# A minibinder for a dihydroneopterin aldolase/epimerase domain

A surface that mixes charged and nonpolar groups poses a double problem: a binder must cover the hydrocarbon while leaving the charges access to water or to suitable partners. The target here, a dihydroneopterin aldolase/epimerase domain-containing protein from a Rhodospirillaceae bacterium, presented such a surface to a 78-residue minibinder.

Target sequence: MVCSSKVTIKDLSLEADIGSCNSKDNMQLVHLLDLSLVIDPSLVLIKNDGMELVFDYDPLIAKILQLSGECHYDTQERLLTRIIHACAGHAEIQRVTVNLRKTPVVNDGFLGLEVTVDNKYLDELRLAS

Starting binder: RRVELDTENPRVREYARELLAIALEGEPERQVAALELIARYLARRYLRRDGDITRALFRLRVVDDDGEVVERVNVEVQ

In silico complex, binder last:
Amino acid sequence: MVCSSKVTIKDLSLEADIGSCNSKDNMQLVHLLDLSLVIDPSLVLIKNDGMELVFDYDPLIAKILQLSGECHYDTQERLLTRIIHACAGHAEIQRVTVNLRKTPVVNDGFLGLEVTVDNKYLDELRLAS
Amino acid sequence: RRVELDTENPRVREYARELLAIALEGEPERQVAALELIARYLARRYLRRDGDITRALFRLRVVDDDGEVVERVNVEVQ
């Protein structure tokens, strides 16, 4: 394939309650999300200017924000899984890479998870719903 | 339930209402927090450069099926 395209979201801050909740004087953790969404090039290389011609990712972002605050999560894996399922709700997405991470960890480092799911996995989720 | 918002721009109102309604997909006790997050995202993404937009643009009401206001949320951006 000579042409490929994706939507990228980097360093999206999530107000999420993940992991063990130590007492009131814990370090302030920041949870960050990166998304890479492979979409058809026809949704990027458009002949005319119009929002109706492109992939509208704002509903996905709104859902992710809603999910991040919906409940306490014992694990990053659970929120990450729900984010993948939200991506499956958008048929335009052919492949997803999700990176969910927290900082600071050990000095100013990051600790997180990254997963890539392809069109086959997404289609199975779409059929199950 | 549905979300209503006060804004002078009908296109902004219709689109923002659709996105803000996603907050209602969660449990009722979580909906106000979700509304604030989504509203802040929308304001920073779409409205920060509009010189005519006021902070009152995101006065939100959650309205039940009987038309009764059950929550009020005000989100102000710079």

The site was mostly helical. The target's Pro59, Ile61, Ala62 and Leu65 formed a nonpolar strip, bordered by acidic Glu15, Asp56, Asp58 and Glu70, basic Lys63 and polar Gln66. The binder faced it with helices 1 and 2.

Nothing was measured: the structures and every effect on binding were computed by structure prediction. Each candidate carried several binder mutations and was compared with the parent, the best design up to that point.

## The helical face over Asp58 and Ala62

The first candidate combined I22Q, R40H and R45L, and ranked far lower than the starting design. In the parent, the binder's Ile22 lay against target Pro59, Ala62 and Lys63. Binder Arg40 formed a salt bridge with target Glu15, and Arg45 formed one with Asp58 while hydrogen bonding to Tyr57. The candidate had no reliable placement on the target, so its contacts could not be read. Putting an amide over a nonpolar patch and removing positive charges beside carboxylates could each have contributed.

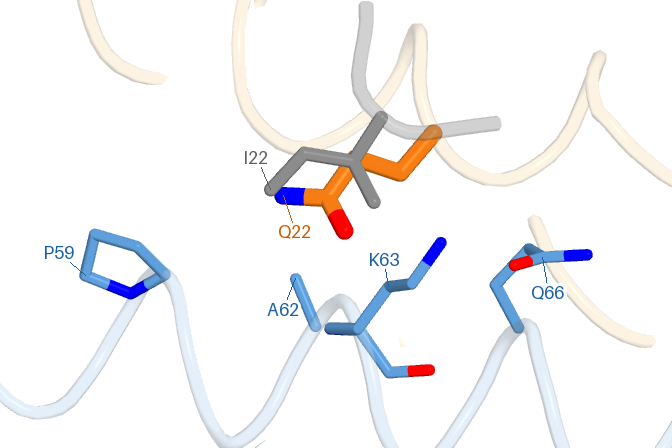
The I22Q mutation near target Pro59, Ala62, Lys63 and Gln66, with the old side chain gray, the new one orange and target residues blue, as in all the close-ups. These views use one predicted model apiece and draw its polar contacts as dashes; only those that persist from model to model count as bonds in the text.

With R40L and Y41I, the modelled interface deteriorated severely, and again no dependable binding mode emerged. The binder's Tyr41 had served both kinds of target chemistry, hydrogen bonding to Asp58 while lying against that residue, Ile61 and Leu65. Isoleucine is shorter and has no hydroxyl, and leucine could not replace the salt bridge from binder Arg40 to target Glu15. Either loss might have mattered.

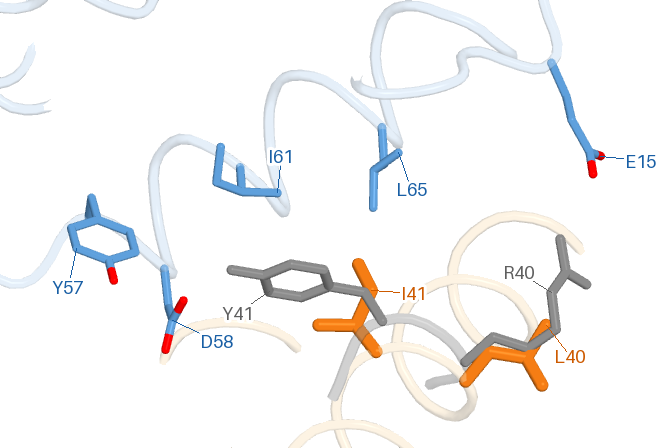
Y41I and R40L, laid onto the parent's pose near target Glu15, Asp58, Ile61 and Leu65.

The candidate carrying R30H, I38M and Y41M came out far behind in the prediction. Its position on the target was uncertain. In the parent, binder Arg30 had hydrogen bonded to the backbone of target Glu70, and binder Ile38 had rested on Ala62. Histidine has less reach than arginine, and methionine, though nonpolar, reproduces neither the branching of isoleucine nor the ring and hydroxyl of tyrosine. The damage could not be assigned to one position.

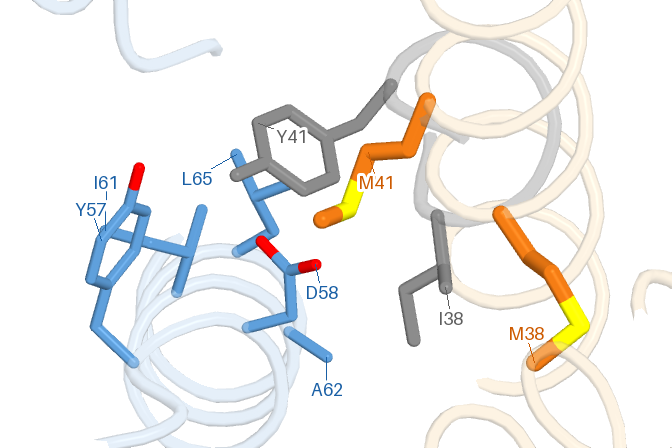
Y41M and I38M, superimposed on the parent's pose beside target Asp58, Ile61, Ala62 and Leu65.

## The aspartates at positions 56 and 58

Y15R and D52G together gave a higher predicted affinity. The binder's Tyr15, on helix 1, had hydrogen bonded to target Asp56 and Asp58, and Arg15 formed salt bridges with the same residues. A guanidinium group suits neighboring carboxylates because it offers positive charge as well as hydrogen bond donors. Binder position 52 lay in a loop and made no lasting target contact in either form. Arg15 was therefore the likelier source of the gain, although it was not tested alone. This candidate became the parent.

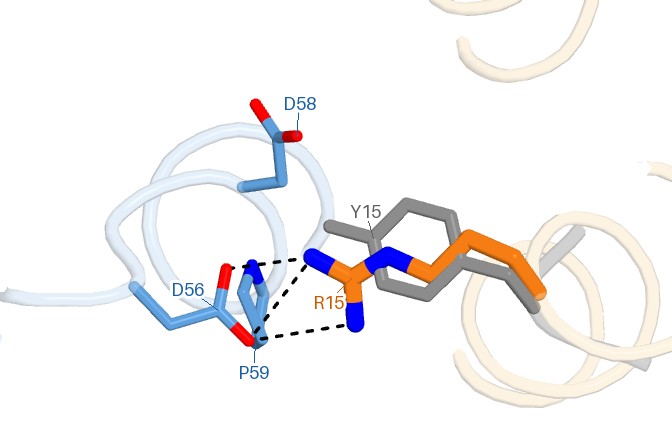
Y15R beside target Asp56, Asp58 and Pro59.

After V32A and Y46E, the ranking was essentially unchanged. Binder position 32 had no persistent target contact before or after. Binder Tyr46 had touched and hydrogen bonded to target Asp58, whereas Glu46 did not engage the target. Binder Tyr41 also lost its close packing with Asp58, and Arg45 lost its contacts with target Tyr57. These losses had little net effect, perhaps because other binder residues still surrounded Asp58. The parent was retained.

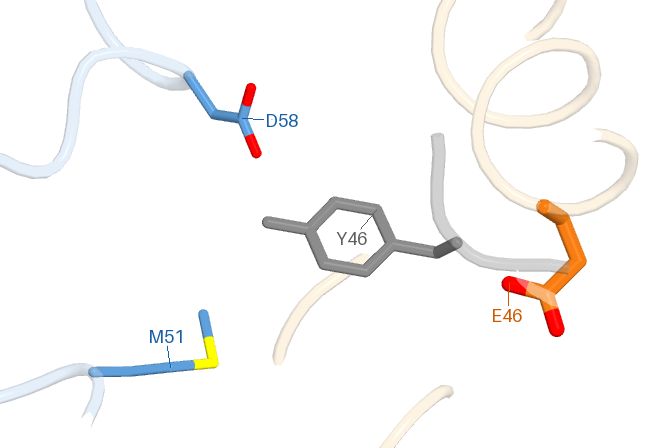
Y46E near target Met51 and Asp58.

## The nonpolar strip and its borders

Predicted affinity was much lower with R15H, I22F and L37D, and the model found no convincing arrangement for the complex. Histidine, mostly neutral at physiological pH, was a poor substitute for binder Arg15 in its salt bridges with target Asp56 and Asp58. Phenylalanine may have been too bulky where Ile22 met target Pro59, Ala62 and Lys63. Binder Leu37 had lain against target Glu15, so aspartate there risked charge repulsion as well.

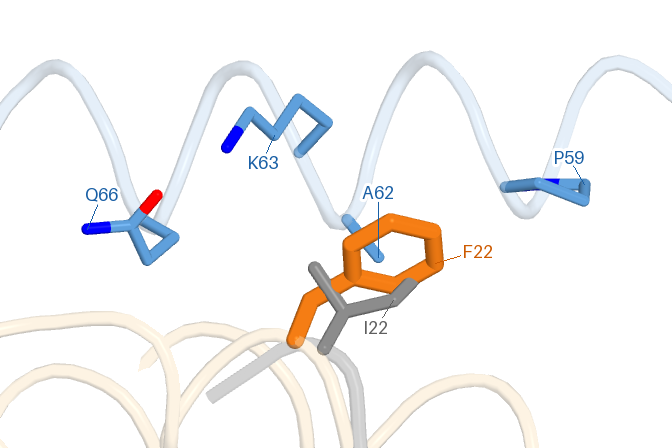
I22F near target Pro59, Ala62, Lys63 and Gln66.

The next candidate, with L19F, A34Y and L37R, ranked far below the parent. Binder Leu19 had contacted target Asp58 and Pro59, Ala34 had sat against Gln66, and Leu37 had touched Glu15. All three replacements were larger, and the binder no longer docked with any certainty. Crowding was a plausible cause. Arginine might in principle have paired with the target's Glu15, but any such benefit could not be seen in this combination.

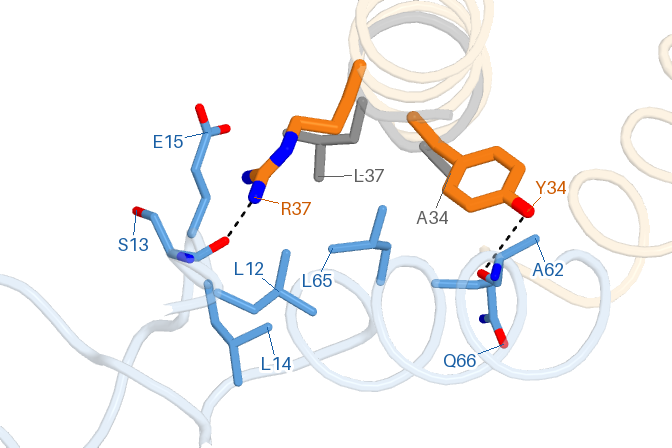
L37R and A34Y near target Glu15, Ala62, Leu65 and Gln66.

G26Y with Y41I caused a large deterioration of the modelled interface, leaving no trustworthy structure of the complex. Binder Gly26, in a loop, had only grazed target Gln66, but glycine permits backbone angles that tyrosine adopts with difficulty. Y41I again removed the ring and hydroxyl that had met target Asp58, Ile61 and Leu65. Its recurrence in a second poorly ranked candidate strengthened the suspicion that binder Tyr41 was important.

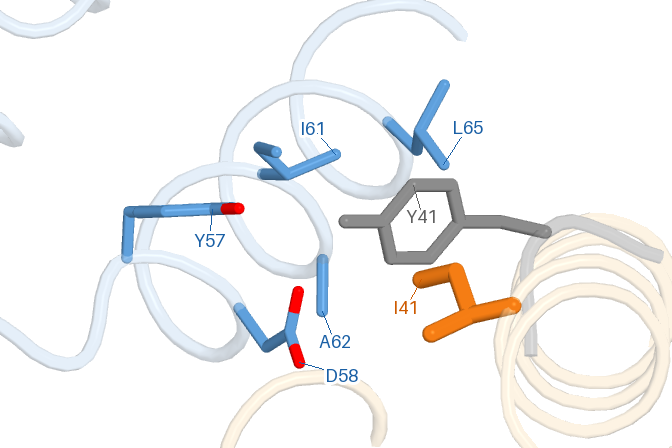
Y41I, placed on the parent's pose near target Asp58, Ile61, Ala62 and Leu65.

## The region around Lys63

The pair I22M and E25K came out well behind the parent in the prediction, a large setback. Binder Met22 kept contact with target Ala62 and Lys63 but exchanged Pro59 for Gln66, and binder Leu19 gained contact with Ala62. Binder Glu25 had formed a salt bridge with target Lys63, whereas Lys25 brought a positive charge close to it. Repulsion was a reasonable explanation, though the shifted packing could also have been costly.

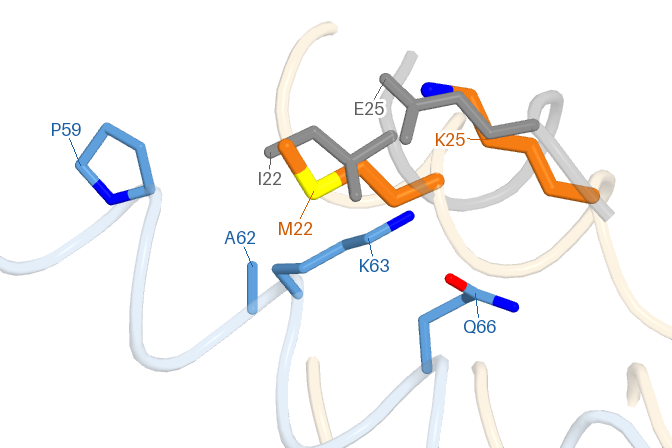
I22M and E25K beside target Pro59, Ala62, Lys63 and Gln66.

With E25L and L37A, predicted affinity stayed about level. Binder Leu25 gave up the salt bridge and only brushed target Lys63 and Gln66. Ala37 lost the contact with target Glu15 and lay just within reach of Leu65, while binder Ile22 gained contact with Gln66. The salt bridge thus appeared dispensable, at least in this combination. This suggested that the previous candidate had suffered from the like charge or from Met22, more than from losing Glu25. Neither mutation was carried forward.

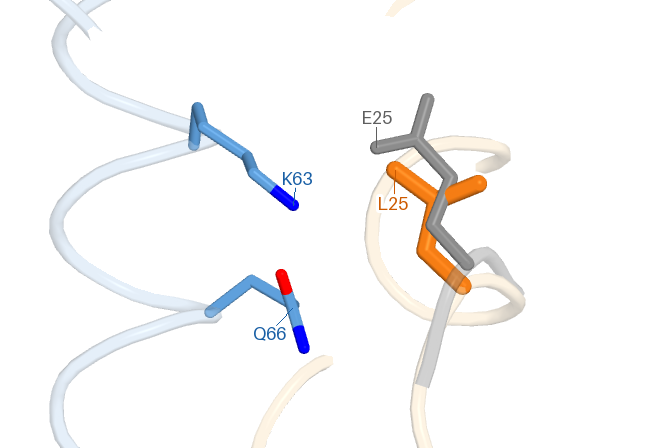
E25L near target Lys63 and Gln66.

A candidate bearing E25Y and Y41T ranked much lower, and its binding mode was unresolved. It lacked the salt bridge from binder Glu25 to target Lys63, but that loss had just been tolerated. Threonine at binder position 41 retained a hydroxyl, though probably on too short a side chain to span target Asp58, Ile61 and Leu65. That seemed the likelier problem, although the bulk of Tyr25 could not be excluded.

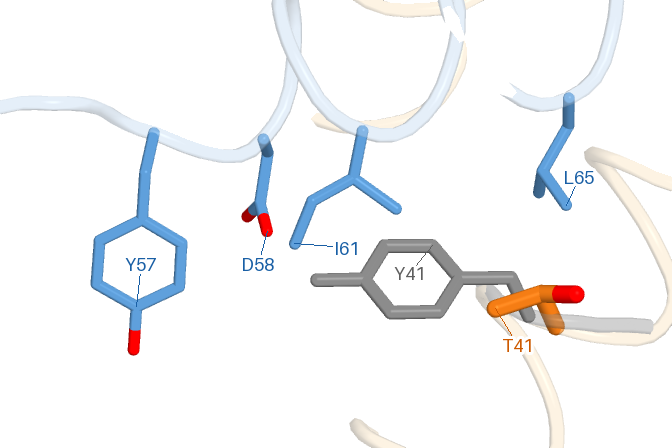
Y41T, overlaid on the parent's pose near target Asp58, Ile61 and Leu65.

## Contacts from Pro59 to Leu65

L19E, A34G and Y46K lowered predicted affinity sharply, and the binder had no well-defined position. Glutamate replaced binder Leu19 beside target Asp58 and Pro59, where its charge would be expected to repel the former and suit the latter poorly. Glycine removed the methyl group with which binder Ala34 had met target Gln66, and may have weakened helix 2. Lysine displaced binder Tyr46 from its hydrogen bond with Asp58, an interaction that had earlier seemed expendable.

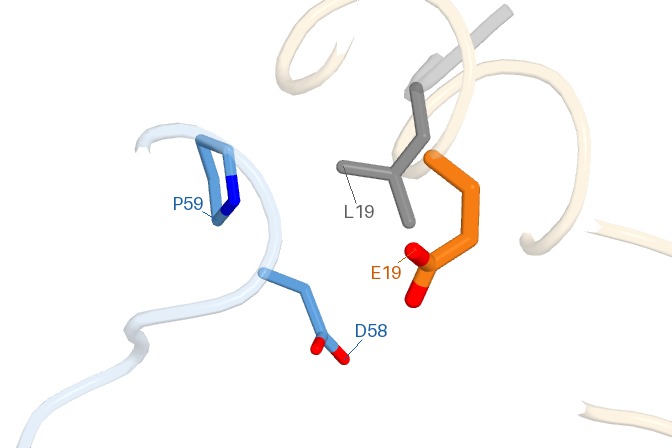
L19E, laid onto the parent's pose beside target Asp58 and Pro59.

When L37M was combined with Y46E, the modelled interface improved. Binder Met37 kept the contact with target Glu15 and also reached Leu65, as suits a long, flexible, nonpolar side chain. The salt bridge from binder Arg40 to Glu15, present in the starting design but absent in the parent, returned. As before, Glu46 made no lasting target contact and binder Arg45 let go of target Tyr57. Because Y46E had been neutral alongside V32A, Met37 probably accounted for the gain, although it was never isolated. Both mutations passed into the new parent.

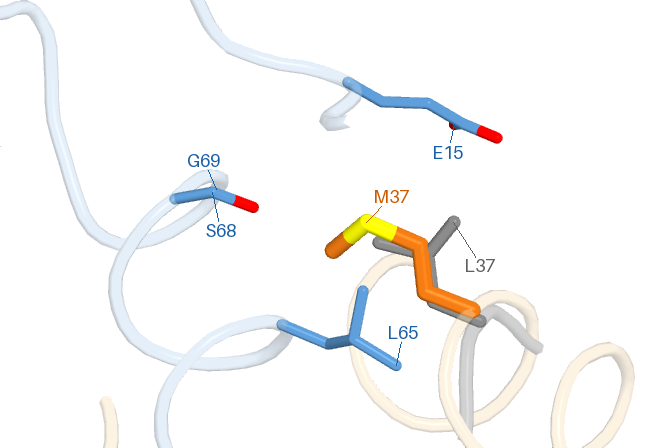
L37M near target Glu15, Leu65, Ser68 and Gly69.

The I22K and Y41H candidate fell far behind in the prediction. Binder Lys22 still touched target Pro59 and Ala62 but lost Lys63, whose charge it shared. Binder His41 remained against target Ile61 and Leu65 but no longer touched or hydrogen bonded to Asp58. Much of the nonpolar contact therefore survived, which suggested that the missing hydrogen bond, the charge on the nonpolar strip, or both were responsible.

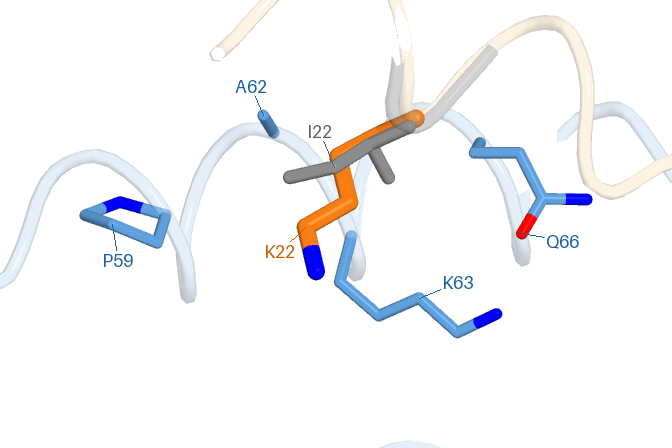
I22K near target Pro59, Ala62, Lys63 and Gln66.

L19N together with Y41E also ranked far lower, with no credible docked structure. Asparagine put a polar amide where binder Leu19 had covered target Pro59. Glutamate replaced the hydrogen bond donor of binder Tyr41 with a negative charge near target Asp58, and offered little to Ile61 and Leu65. Both mutations plausibly made this surface more costly to bury.

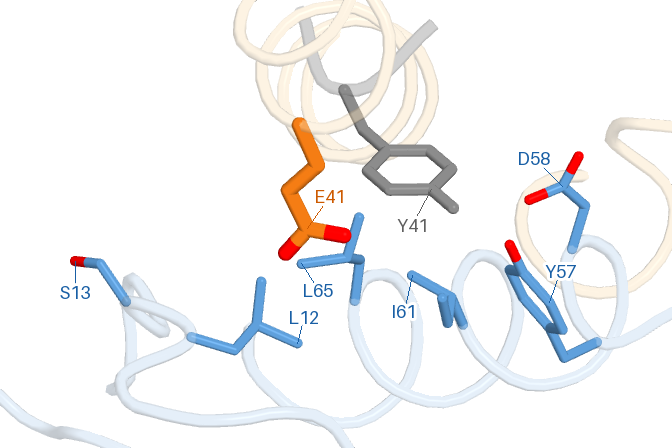
Y41E, superimposed on the parent's pose near target Tyr57, Asp58, Ile61 and Leu65.

With D6E, L19I and L60I, predicted affinity was higher. Binder positions 6 and 60 lay in strands and had no sustained target contact before or after. Binder Ile19 stayed against target Pro59 but left Asp58, with which binder Arg15 now made closer contact. Meanwhile, binder Ile38 lost a contact with target Leu65, and the Arg40 salt bridge to Glu15 disappeared again. These exchanges did not clearly explain the gain, and the strand mutations may have acted through the binder's fold. All three were kept.

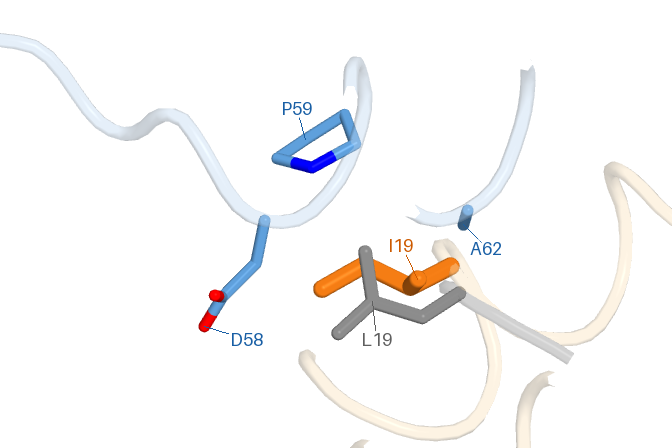
L19I beside target Asp58, Pro59 and Ala62.

## The complete interface

That candidate was the best overall. It carried D6E, Y15R, L19I, L37M, Y46E, D52G and L60I, ranked far higher than the starting design, and had a confidently predicted interface.

Final binder: RRVELETENPRVRERAREILAIALEGEPERQVAALEMIARYLARRELRRDGGITRALFRIRVVDDDGEVVERVNVEVQ

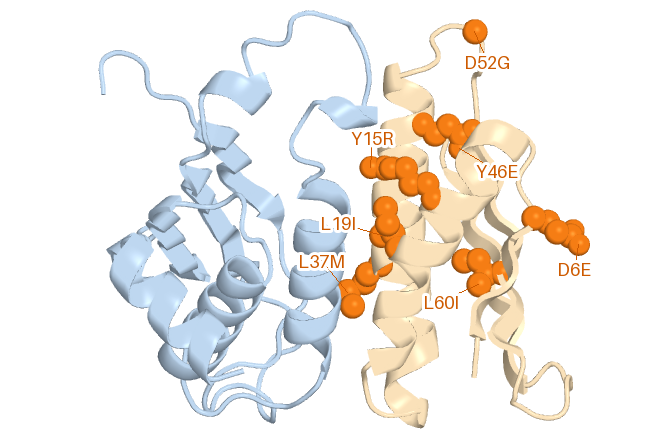
The whole final complex, with the target pale blue, the binder pale orange and the side chains that differ from the start shown as orange spheres.

Since mutations were always tested in groups, the preferences of single positions remained inferences. At the target's Asp56 and Asp58, the predictions favored positive charge and hydrogen bond donors, supplied by binder Arg15, Arg45 and Tyr41. Tyr41 also covered target Ile61 and Leu65, and every candidate that replaced it ranked far lower, as did every candidate that replaced Ile22.

Over target Pro59 and Ala62, the predictions favored branched aliphatic residues: the binder's Ile19, Ile22 and Ile38. They also favored binder Met37 between target Glu15 and Leu65, and retained small Ala34 against Gln66 and long Arg30 reaching the backbone of Glu70. Binder positions 25 and 46 were more permissive, and the Arg40 salt bridge was not needed in the best design.

The combinations that the predictions disfavored pointed to what to avoid: acidic groups at binder positions 19, 37 and 41, positive charge at 22 and 25 beside target Lys63, and polar or bulky aromatic replacements at 19 and 22, where the binder covered the nonpolar strip.